# Nanobody variants against a probable thymidylate kinase from Thermoproteaceae

Target kinase: MAFVAIEGIDGSGKSTVISLLEKKLPRVYATREPSSGPIGRLIKEWALKGGSVDPHVDALLFAADRIEHYKREIEPRVREGYIVISERYIESSIAYQGAAGVSREFVKYINSLVPKPDLTIILDVDPSIAEARIRQRGGAEKYEYLSFLRKVREIYLARAAEEGYPVIDASRRPEEVAADVAELIKRVVRFK

Starting nanobody, numbered sequentially along the chain: QVQLVESGGGSVQPGESLRLSCQASGRTIKYYAMAWYRQAPGKQRELVARISSDGDTTYGDSAWGRFTISRDNTRNTVYLQMTSLNVEDTAVYYCNGVRPNTLIPGLVDNYWGRGTQVTVSS

Predicted complex (target, then binder):
């Protein structure tokens, strides 16, 4: 049927919107990255231990998890007639590892073994709103995380302009965001 | 783990200069935003200077024009060059390193040194 990626900074409401899409669209298969597979579990555990010293290691781990995720979970469901909706995919690696200093060209290259989605949607929100939604923190941590999120957002928006990805204002109510996203998905499904 | 060890503090007279150093071990600081904070007796800890992983700098109001933060990633060291010191600069100076975690969005690594005393008195 179709493969859709929903992208955006943490706190943009991706998970809530995807839950609403499951109610609005028939035959939705919702998934996320890092995946629930062995590499995805390694990523989660490694992060809790302080992560890697070098963000290129992080980029490689996500690329490996993504190959497994696509081949074992995404591709079979698309063939079975599902609308597969992934919370995060290639653009998350470009944006987050890019903000950490990994070149866009490197991230694209290591992800060349998996296909692009049929549709990529950017949920856009002001980083100060997003950060407030997910964690209460102050001082140096808040300042640095907001600075990081601004870089991530800038990369997402640049990628959207380059690739022609729809950008949806995610400061609105989740029901309104989900309605707009559902219409974009319906257009892609009908055109295929 | 990251350990941050400050050095270069001491007693000086008004108008003099000091250079503080922060030696990091356990991890490269290349990917960290590094900062100097200070805390005078009875006061809250305040930002003195910040330098991003890309080298961009931000200075607190009290340090503007007098202090310079720099980093040497090959030596894993951050510096604070302090000039035109006055009595109000008397404080414990702390090194700080912060890195957003790129594996789990929202997670942040945050490390502090134990501090070095700077005393400015005539």
């Amino acid at each position: 049927m179709a493969f859709v990626a929903i992208e955006g900074i943490d706190g943009s409401g991706k998970s809530t919107v995807i839950s609403l899409l499951e109610k609005k669209l028939p035959r939705v298969y919702a998934t996320r990255e890092p995946s629930s597979g062995p590499i995805g579990r390694l990523i989660k555990e490694w992060a809790l231990k302080g992560g890697s010293v070098d963000p290129h290691v992080d980029a490689l781990l996500f690329a490996a998890d993504r190959i497994e995720h696509y081949k074992r979970e995404i591709e079979p469901r698309v063939r079975e007639g599902y609308i597969v909706i992934s919370e995060r995919y290639i653009e998350s690696s470009i944006a987050y590892q890019g903000a950490a200093g990994v070149s866009r060209e490197f991230v694209k290259y290591i992800n060349s073994l998996v296909p692009k989605p049929d549709l990529t949607i950017i949920l856009d929100v002001d980083p100060s709103i997003a950060e407030a939604r997910i964690r209460q923190r102050g001082g140096a941590e808040k300042y640095e995380y907001l600075s990081f999120l601004r870089k991530v957002r800038e990369i997402y928006l640049a990628r959207a302009a380059e690739e022609g990805y729809p950008v949806i204002d995610a400061s609105r109510r989740p029901e309104e965001v989900a309605a707009d996203v559902a219409e974009l998905i319906k257009r892609v499904v009908r055109f295929k | 783990q990251v350990q941050l060890v400050e050095s270069g503090g001491g007693s000086v007279q008004p108008g003099e200069s000091l250079r503080l150093s922060c030696q990091a071990s356990g991890r490269t600081i290349k990917y960290y935003a590094m900062a100097w904070y200070r805390q005078a007796p009875g006061k809250q800890r305040e930002l003195v200077a910040r330098i991003s992983s890309d080298g961009d700098t931000t200075y607190g109001d009290s340090a503007w024009g007098r202090f310079t933060i720099s980093r040497d990633n090959t030596r894993n060291t951050v510096y604070l060059q302090m000039t035109s010191l006055n009595v109000e600069d008397t404080a414990v100076y702390y090194c700080n390193g912060v890195r957003p975690n790129t594996l789990i969005p929202g997670l942040v690594d945050n490390y502090w040194g134990r501090g070095t005393q700077v005393t400015v008195s005539s």

All structures and binding outcomes described here were computed, and none was measured.

## Y31F, D54S, N96F and N101Y

Together, these replacements were predicted to diminish binding. In CDR1, F31 kept tyrosine's packing, but CDR2's D54S removed a salt bridge to target K151. In CDR3, F96 settled against target A140, while Y101 gave up a hydrogen bond to the target's A47 backbone. The lost polar contacts probably outweighed the added packing.

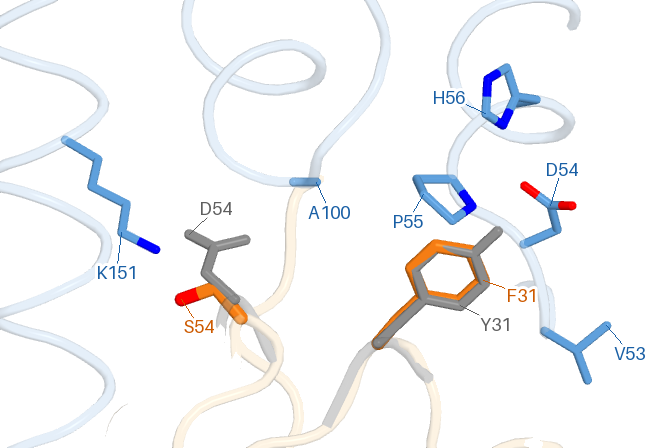
Y31F and D54S near target V53, D54, P55 and K151, with old side chains gray, new ones orange and target residues blue. Each close-up shows one of several predicted models, with close polar atoms joined by dashes; a bond that most other predictions lack is treated as absent in the text.

## T28V, Y31D, L103G and G106T

The model made this variant far less likely to bind than the starting design and could not place it reliably. CDR3's L103 had nestled among target I43, W46, A47, D58 and F62, and G106 had made backbone hydrogen bonds, including one to target R137. Stripping away the leucine could have been costly, as could losing CDR1's Y31 ring.

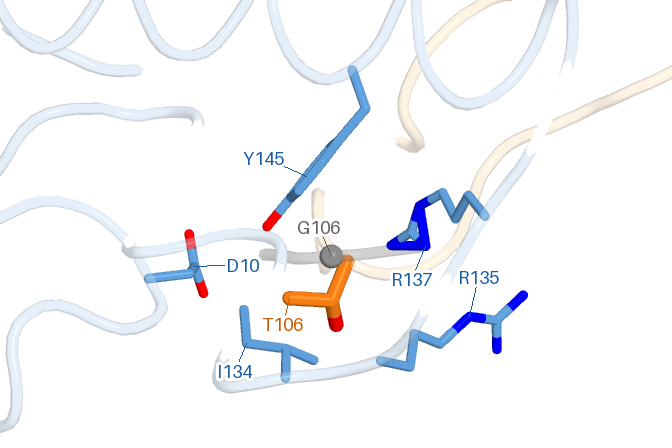
G106T beside target D10, R135, R137 and Y145.

## V98I and P100V

This CDR3 pair was expected to enhance affinity and became the current lead. The larger I98 reached target A140 as well as E144, while V100 kept proline's contacts with target Y145 and F148. Fuller nonpolar packing may have compensated for G106 losing its hydrogen bonds to target R135 and Y145.

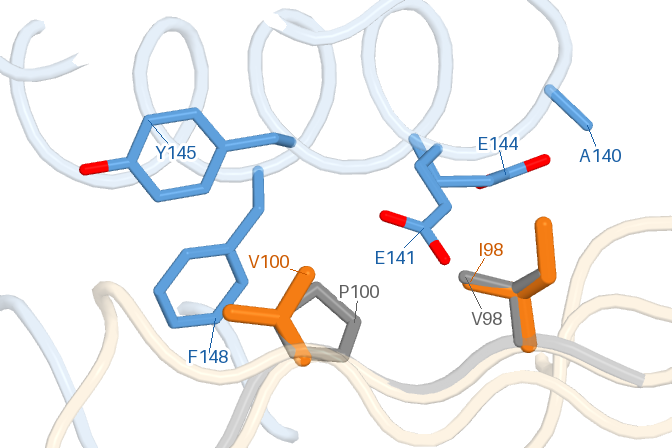
V98I and P100V near target A140, E144, Y145 and F148.

## S53N and V108I

Predicted binding was essentially unchanged, so the current lead stayed. CDR2's N53 formed a hydrogen bond to target K151, where serine had no lasting contact. CDR3's I108 extended valine's packing from target E141 to R137. These added contacts brought no evident benefit.

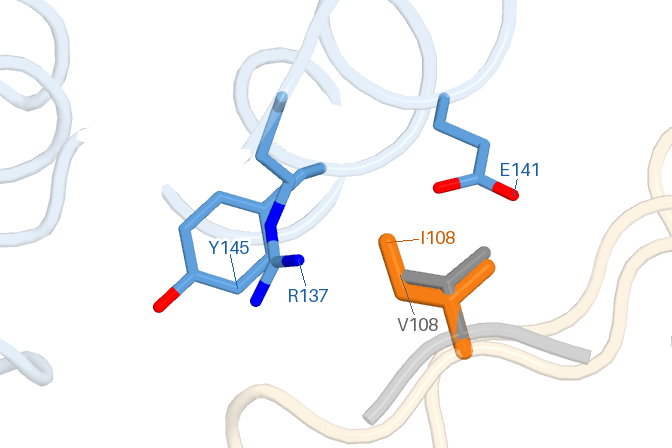
V108I beside target R137, E141 and Y145.

## T102A and L103R

These CDR3 replacements were predicted to destabilize the complex severely, and no dependable binding geometry emerged. Alanine lacked the hydroxyl that had let T102 hydrogen-bond to target D58. Arginine brought a long, charged side chain to L103's largely hydrophobic site, a plausible mismatch.

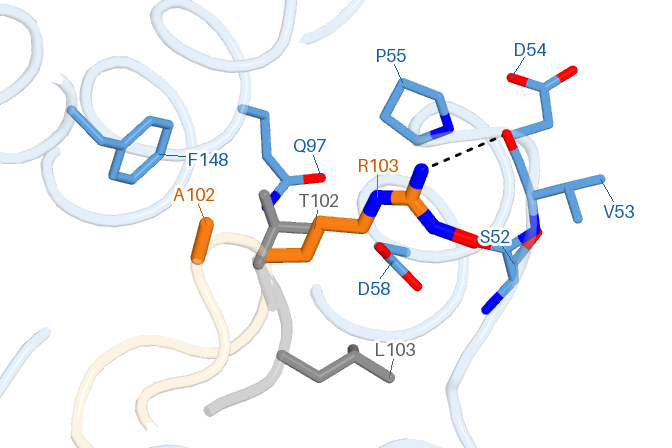
T102A and L103R near target D54, D58, Q97 and F148.

## R27D and G106I

The pair was expected to reduce affinity relative to the current lead. CDR1's D27 still touched target V53 but lost arginine's hydrogen bonds to the target backbone at G50 and G51. I106 kept its backbone bond to target R137 and added packing around it, though bulk in place of glycine may have strained CDR3.

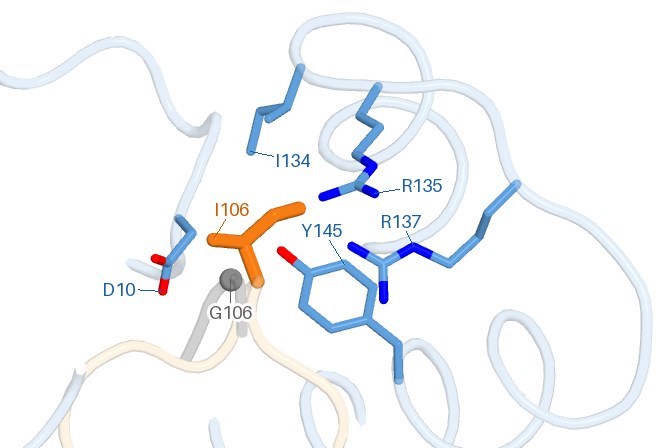
G106I among target I134, R135, R137 and Y145.

## Y31L and N101R

By the model, this variant was less likely to bind. L31 retained target V53 and P55 but lost tyrosine's packing and hydrogen bond with target D54. R101 kept the bond to the target's A47 backbone and added one to G50. Since that position gained contacts, losing the aromatic residue seemed the likelier cost.

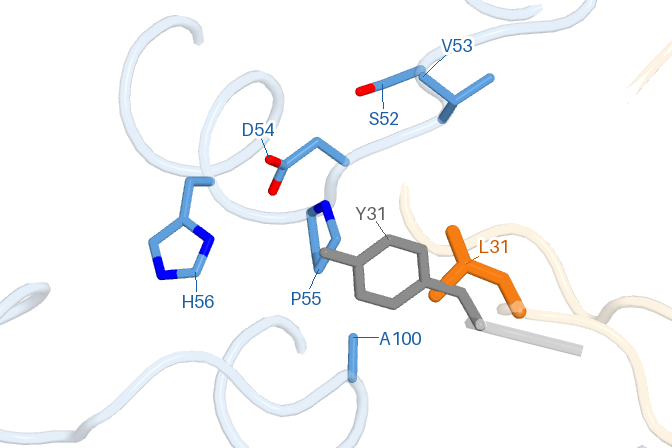
Y31L beside target V53, D54 and P55.

## R99M and V108G

A sharp drop in binding was predicted, with no trustworthy placement of the nanobody. In CDR3, methionine could not reproduce R99's hydrogen bond to the target's S52 backbone. Glycine removed the side chain resting on target E141 and may also have loosened the loop.

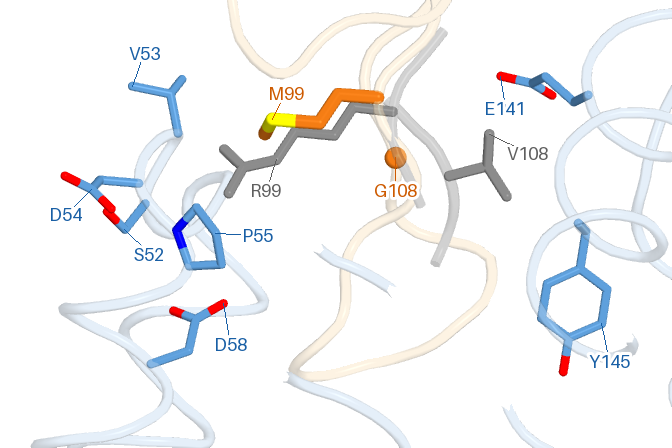
R99M and V108G near target S52 and E141.

## A33K and L103F

These replacements were expected to reduce affinity greatly, and the model found no convincing arrangement. CDR1's small A33 had sat against target E144, where lysine offered a complementary charge but perhaps too much bulk. Phenylalanine kept position 103 hydrophobic, yet its rigid ring may not have fitted leucine's site.

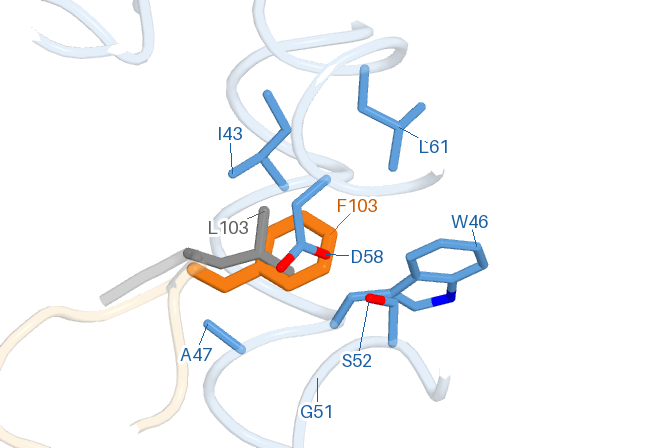
L103F among target I43, W46, A47 and D58.

## S53N, T102A, I104E and V108I

This combination was predicted to boost binding, and it became the current lead. CDR3's E104 traded packing on target A47 for a salt bridge to target R133. A102 lost threonine's hydrogen bonds but stayed against target F148, while N53 and I108 repeated their earlier contacts.

Because S53N and V108I had been neutral as a pair, the gain probably involved the other replacements. Tolerance of A102 also pointed to L103R as the cause of the earlier collapse.

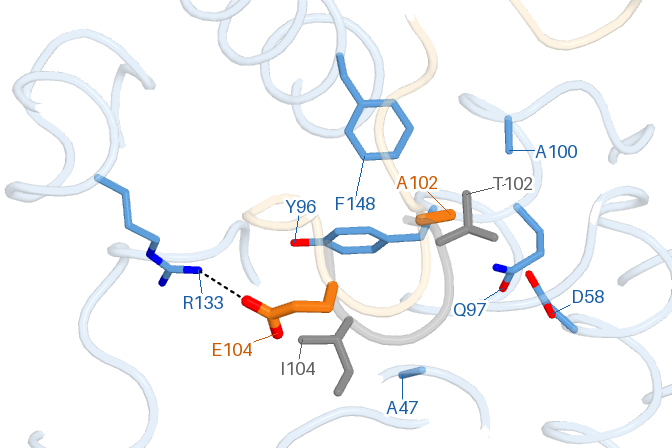
T102A and I104E near target A47, D58, R133 and F148.

## R50V, N101D, A102I and P105L

The complex was predicted to be strongly destabilized. CDR2's V50 lost arginine's salt bridge to target E144, and D101 only grazed the target. In CDR3, the bulkier I102 reached target Y96, while L105 lost proline's packing on target F148 and L149. The nanobody shifted, pulling L103 away from target A47 and D58, which suggested a broadly disturbed fit.

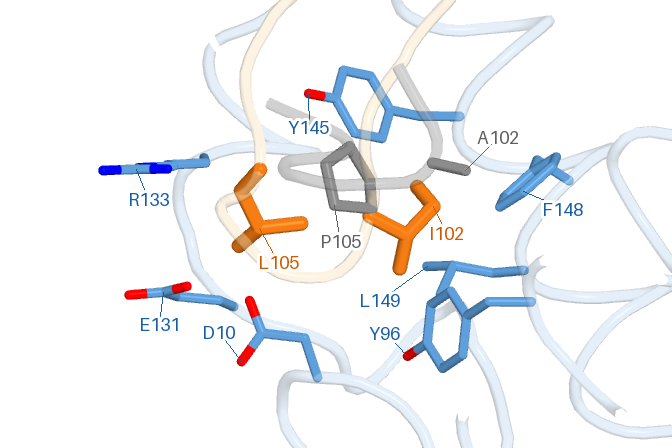
A102I and P105L near target D10, Y96, Y145 and F148.

## R99N and I108L

This variant was less likely to bind than the current lead, by the model. R99 had hydrogen-bonded to the target's G50 backbone, whereas the shorter asparagine made no persistent contact. L108 kept target E141 but lost R137. Both reach and side-chain branching may have mattered.

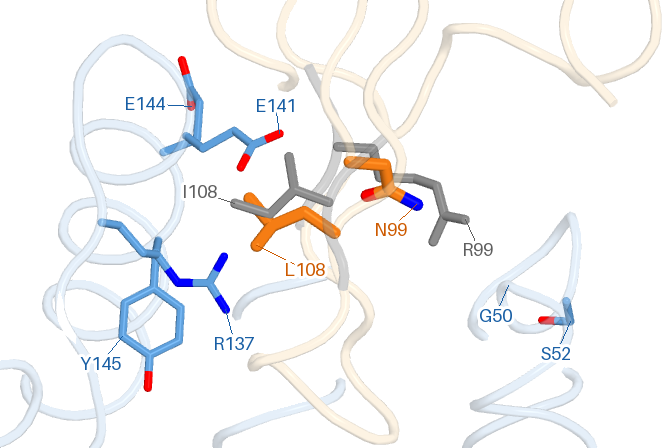
R99N and I108L near target G50, R137 and E141.

## Y31W and A33S

These CDR1 replacements were predicted to stabilize the complex and were carried forward into the current lead. W31 gave up target V53 and the hydrogen bond to target D54, but its broader ring covered target D54, P55, H56 and G101. S33 turned a marginal contact with target E144 into a hydrogen bond while remaining small. Either could have supplied the gain.

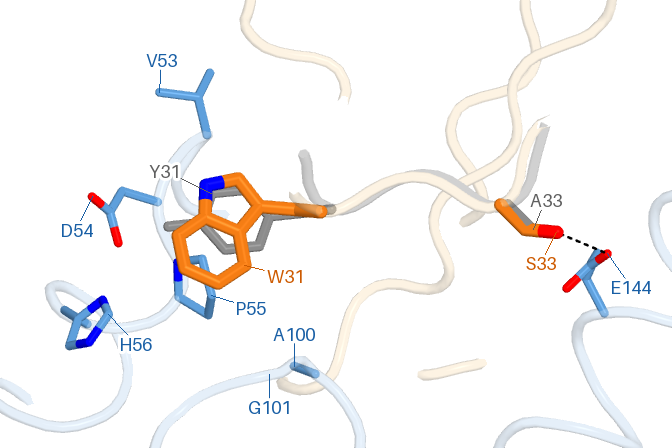
Y31W and A33S near target P55, H56, G101 and E144.

## N53R, D54Q, N101P and L107I

The model predicted diminished binding for this set. In CDR2, Q54 lost the salt bridge to target K151, and R53 replaced a hydrogen bond to that lysine with a nearby positive charge. CDR3's P101 and I107 gained contacts with target G50 and A47, respectively, apparently too little to offset the poorer electrostatics.

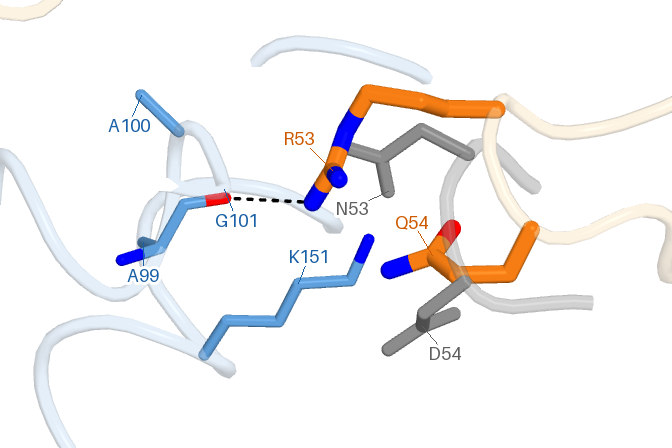
N53R and D54Q near target A99 and K151.

## R27V and W31F

Affinity was expected to fall with these replacements. V27 lost arginine's packing on target V53, and F31 kept target P55, H56 and G101 but no longer reached target D54. The smaller side chains probably left CDR1 covering too little surface.

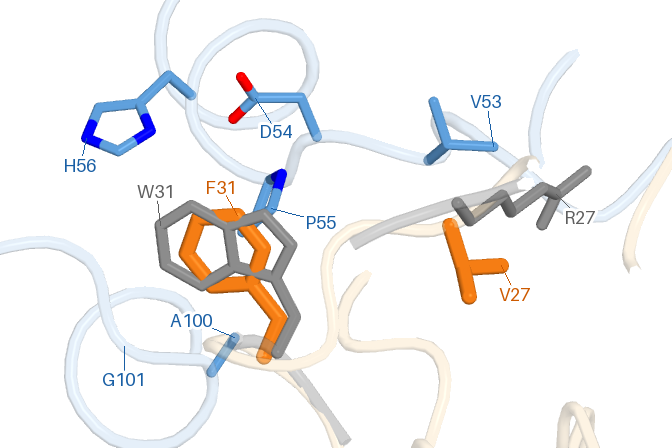
R27V and W31F near target V53, D54, P55 and H56.

## T58V and V100N

This pair made the nanobody much less likely to bind, by the model. CDR2's position 58 only brushed target Y143 before and after. N100 kept target F148 and exchanged E144 for Y145, while binder A102 lost target Y96 and F148. A polar amide may have unsettled this aromatic patch, though the contacts did not fully explain so large a drop.

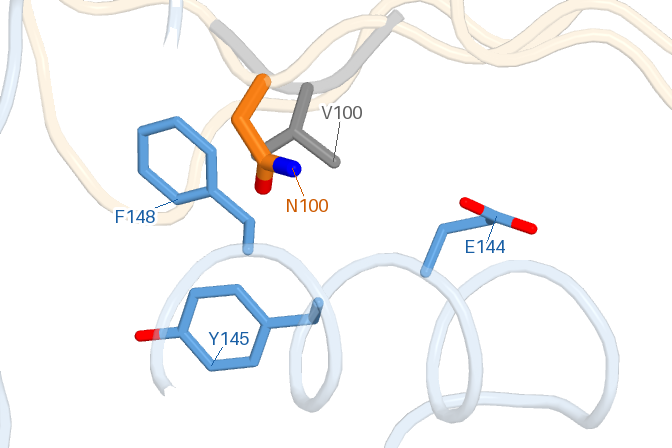
V100N beside target E144, Y145 and F148.

## W31Y and I108V

Restoring these starting residues was predicted to diminish binding. Y31 packed on target D54 and P55 but lacked tryptophan's reach to H56 and G101. V108 touched target E141 just as isoleucine had, so the smaller ring was the more apparent explanation.

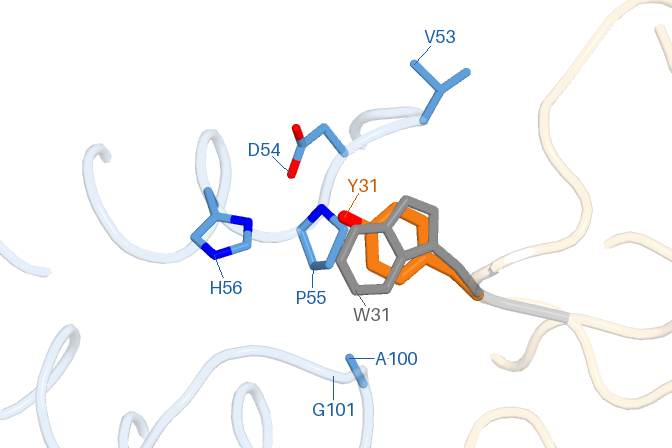
W31Y beside target D54, P55, H56 and G101.

## The final design

The best design overall carried Y31W, A33S, S53N, V98I, P100V, T102A, I104E and V108I. It was far more likely to bind than the starting nanobody, by the model, and its interface was predicted with confidence.

Final nanobody: QVQLVESGGGSVQPGESLRLSCQASGRTIKWYSMAWYRQAPGKQRELVARISNDGDTTYGDSAWGRFTISRDNTRNTVYLQMTSLNVEDTAVYYCNGIRVNALEPGLIDNYWGRGTQVTVSS

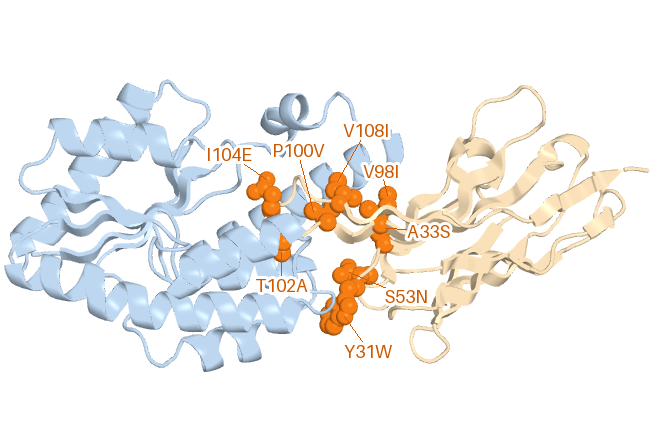
The final complex, with the target pale blue, the binder pale orange and side chains that differ from the start as orange spheres.

## What the predictions favored

The predictions favored a largely nonpolar CDR3, with L103 against target W46, A47 and F62, and V100, A102 and P105 around target F148. Branched I98 and I108 packed near target E141, flexible G106 bonded to target R137, and long R99 reached the target backbone. E104 arrived with a predicted gain, but its salt bridge was absent from the final model.

Elsewhere, the favored residues were a broad aromatic W31 over target P55 and H56, R27 against target V53, small polar S33 and positive R50 at target E144, and polar N53 and acidic D54 at target K151.

Changes to avoid included replacing L103, making position 100 polar, shrinking W31 or R99, and removing the salt bridges of binder R50 and D54. Because replacements always came in groups, these preferences remained inferences about individual positions.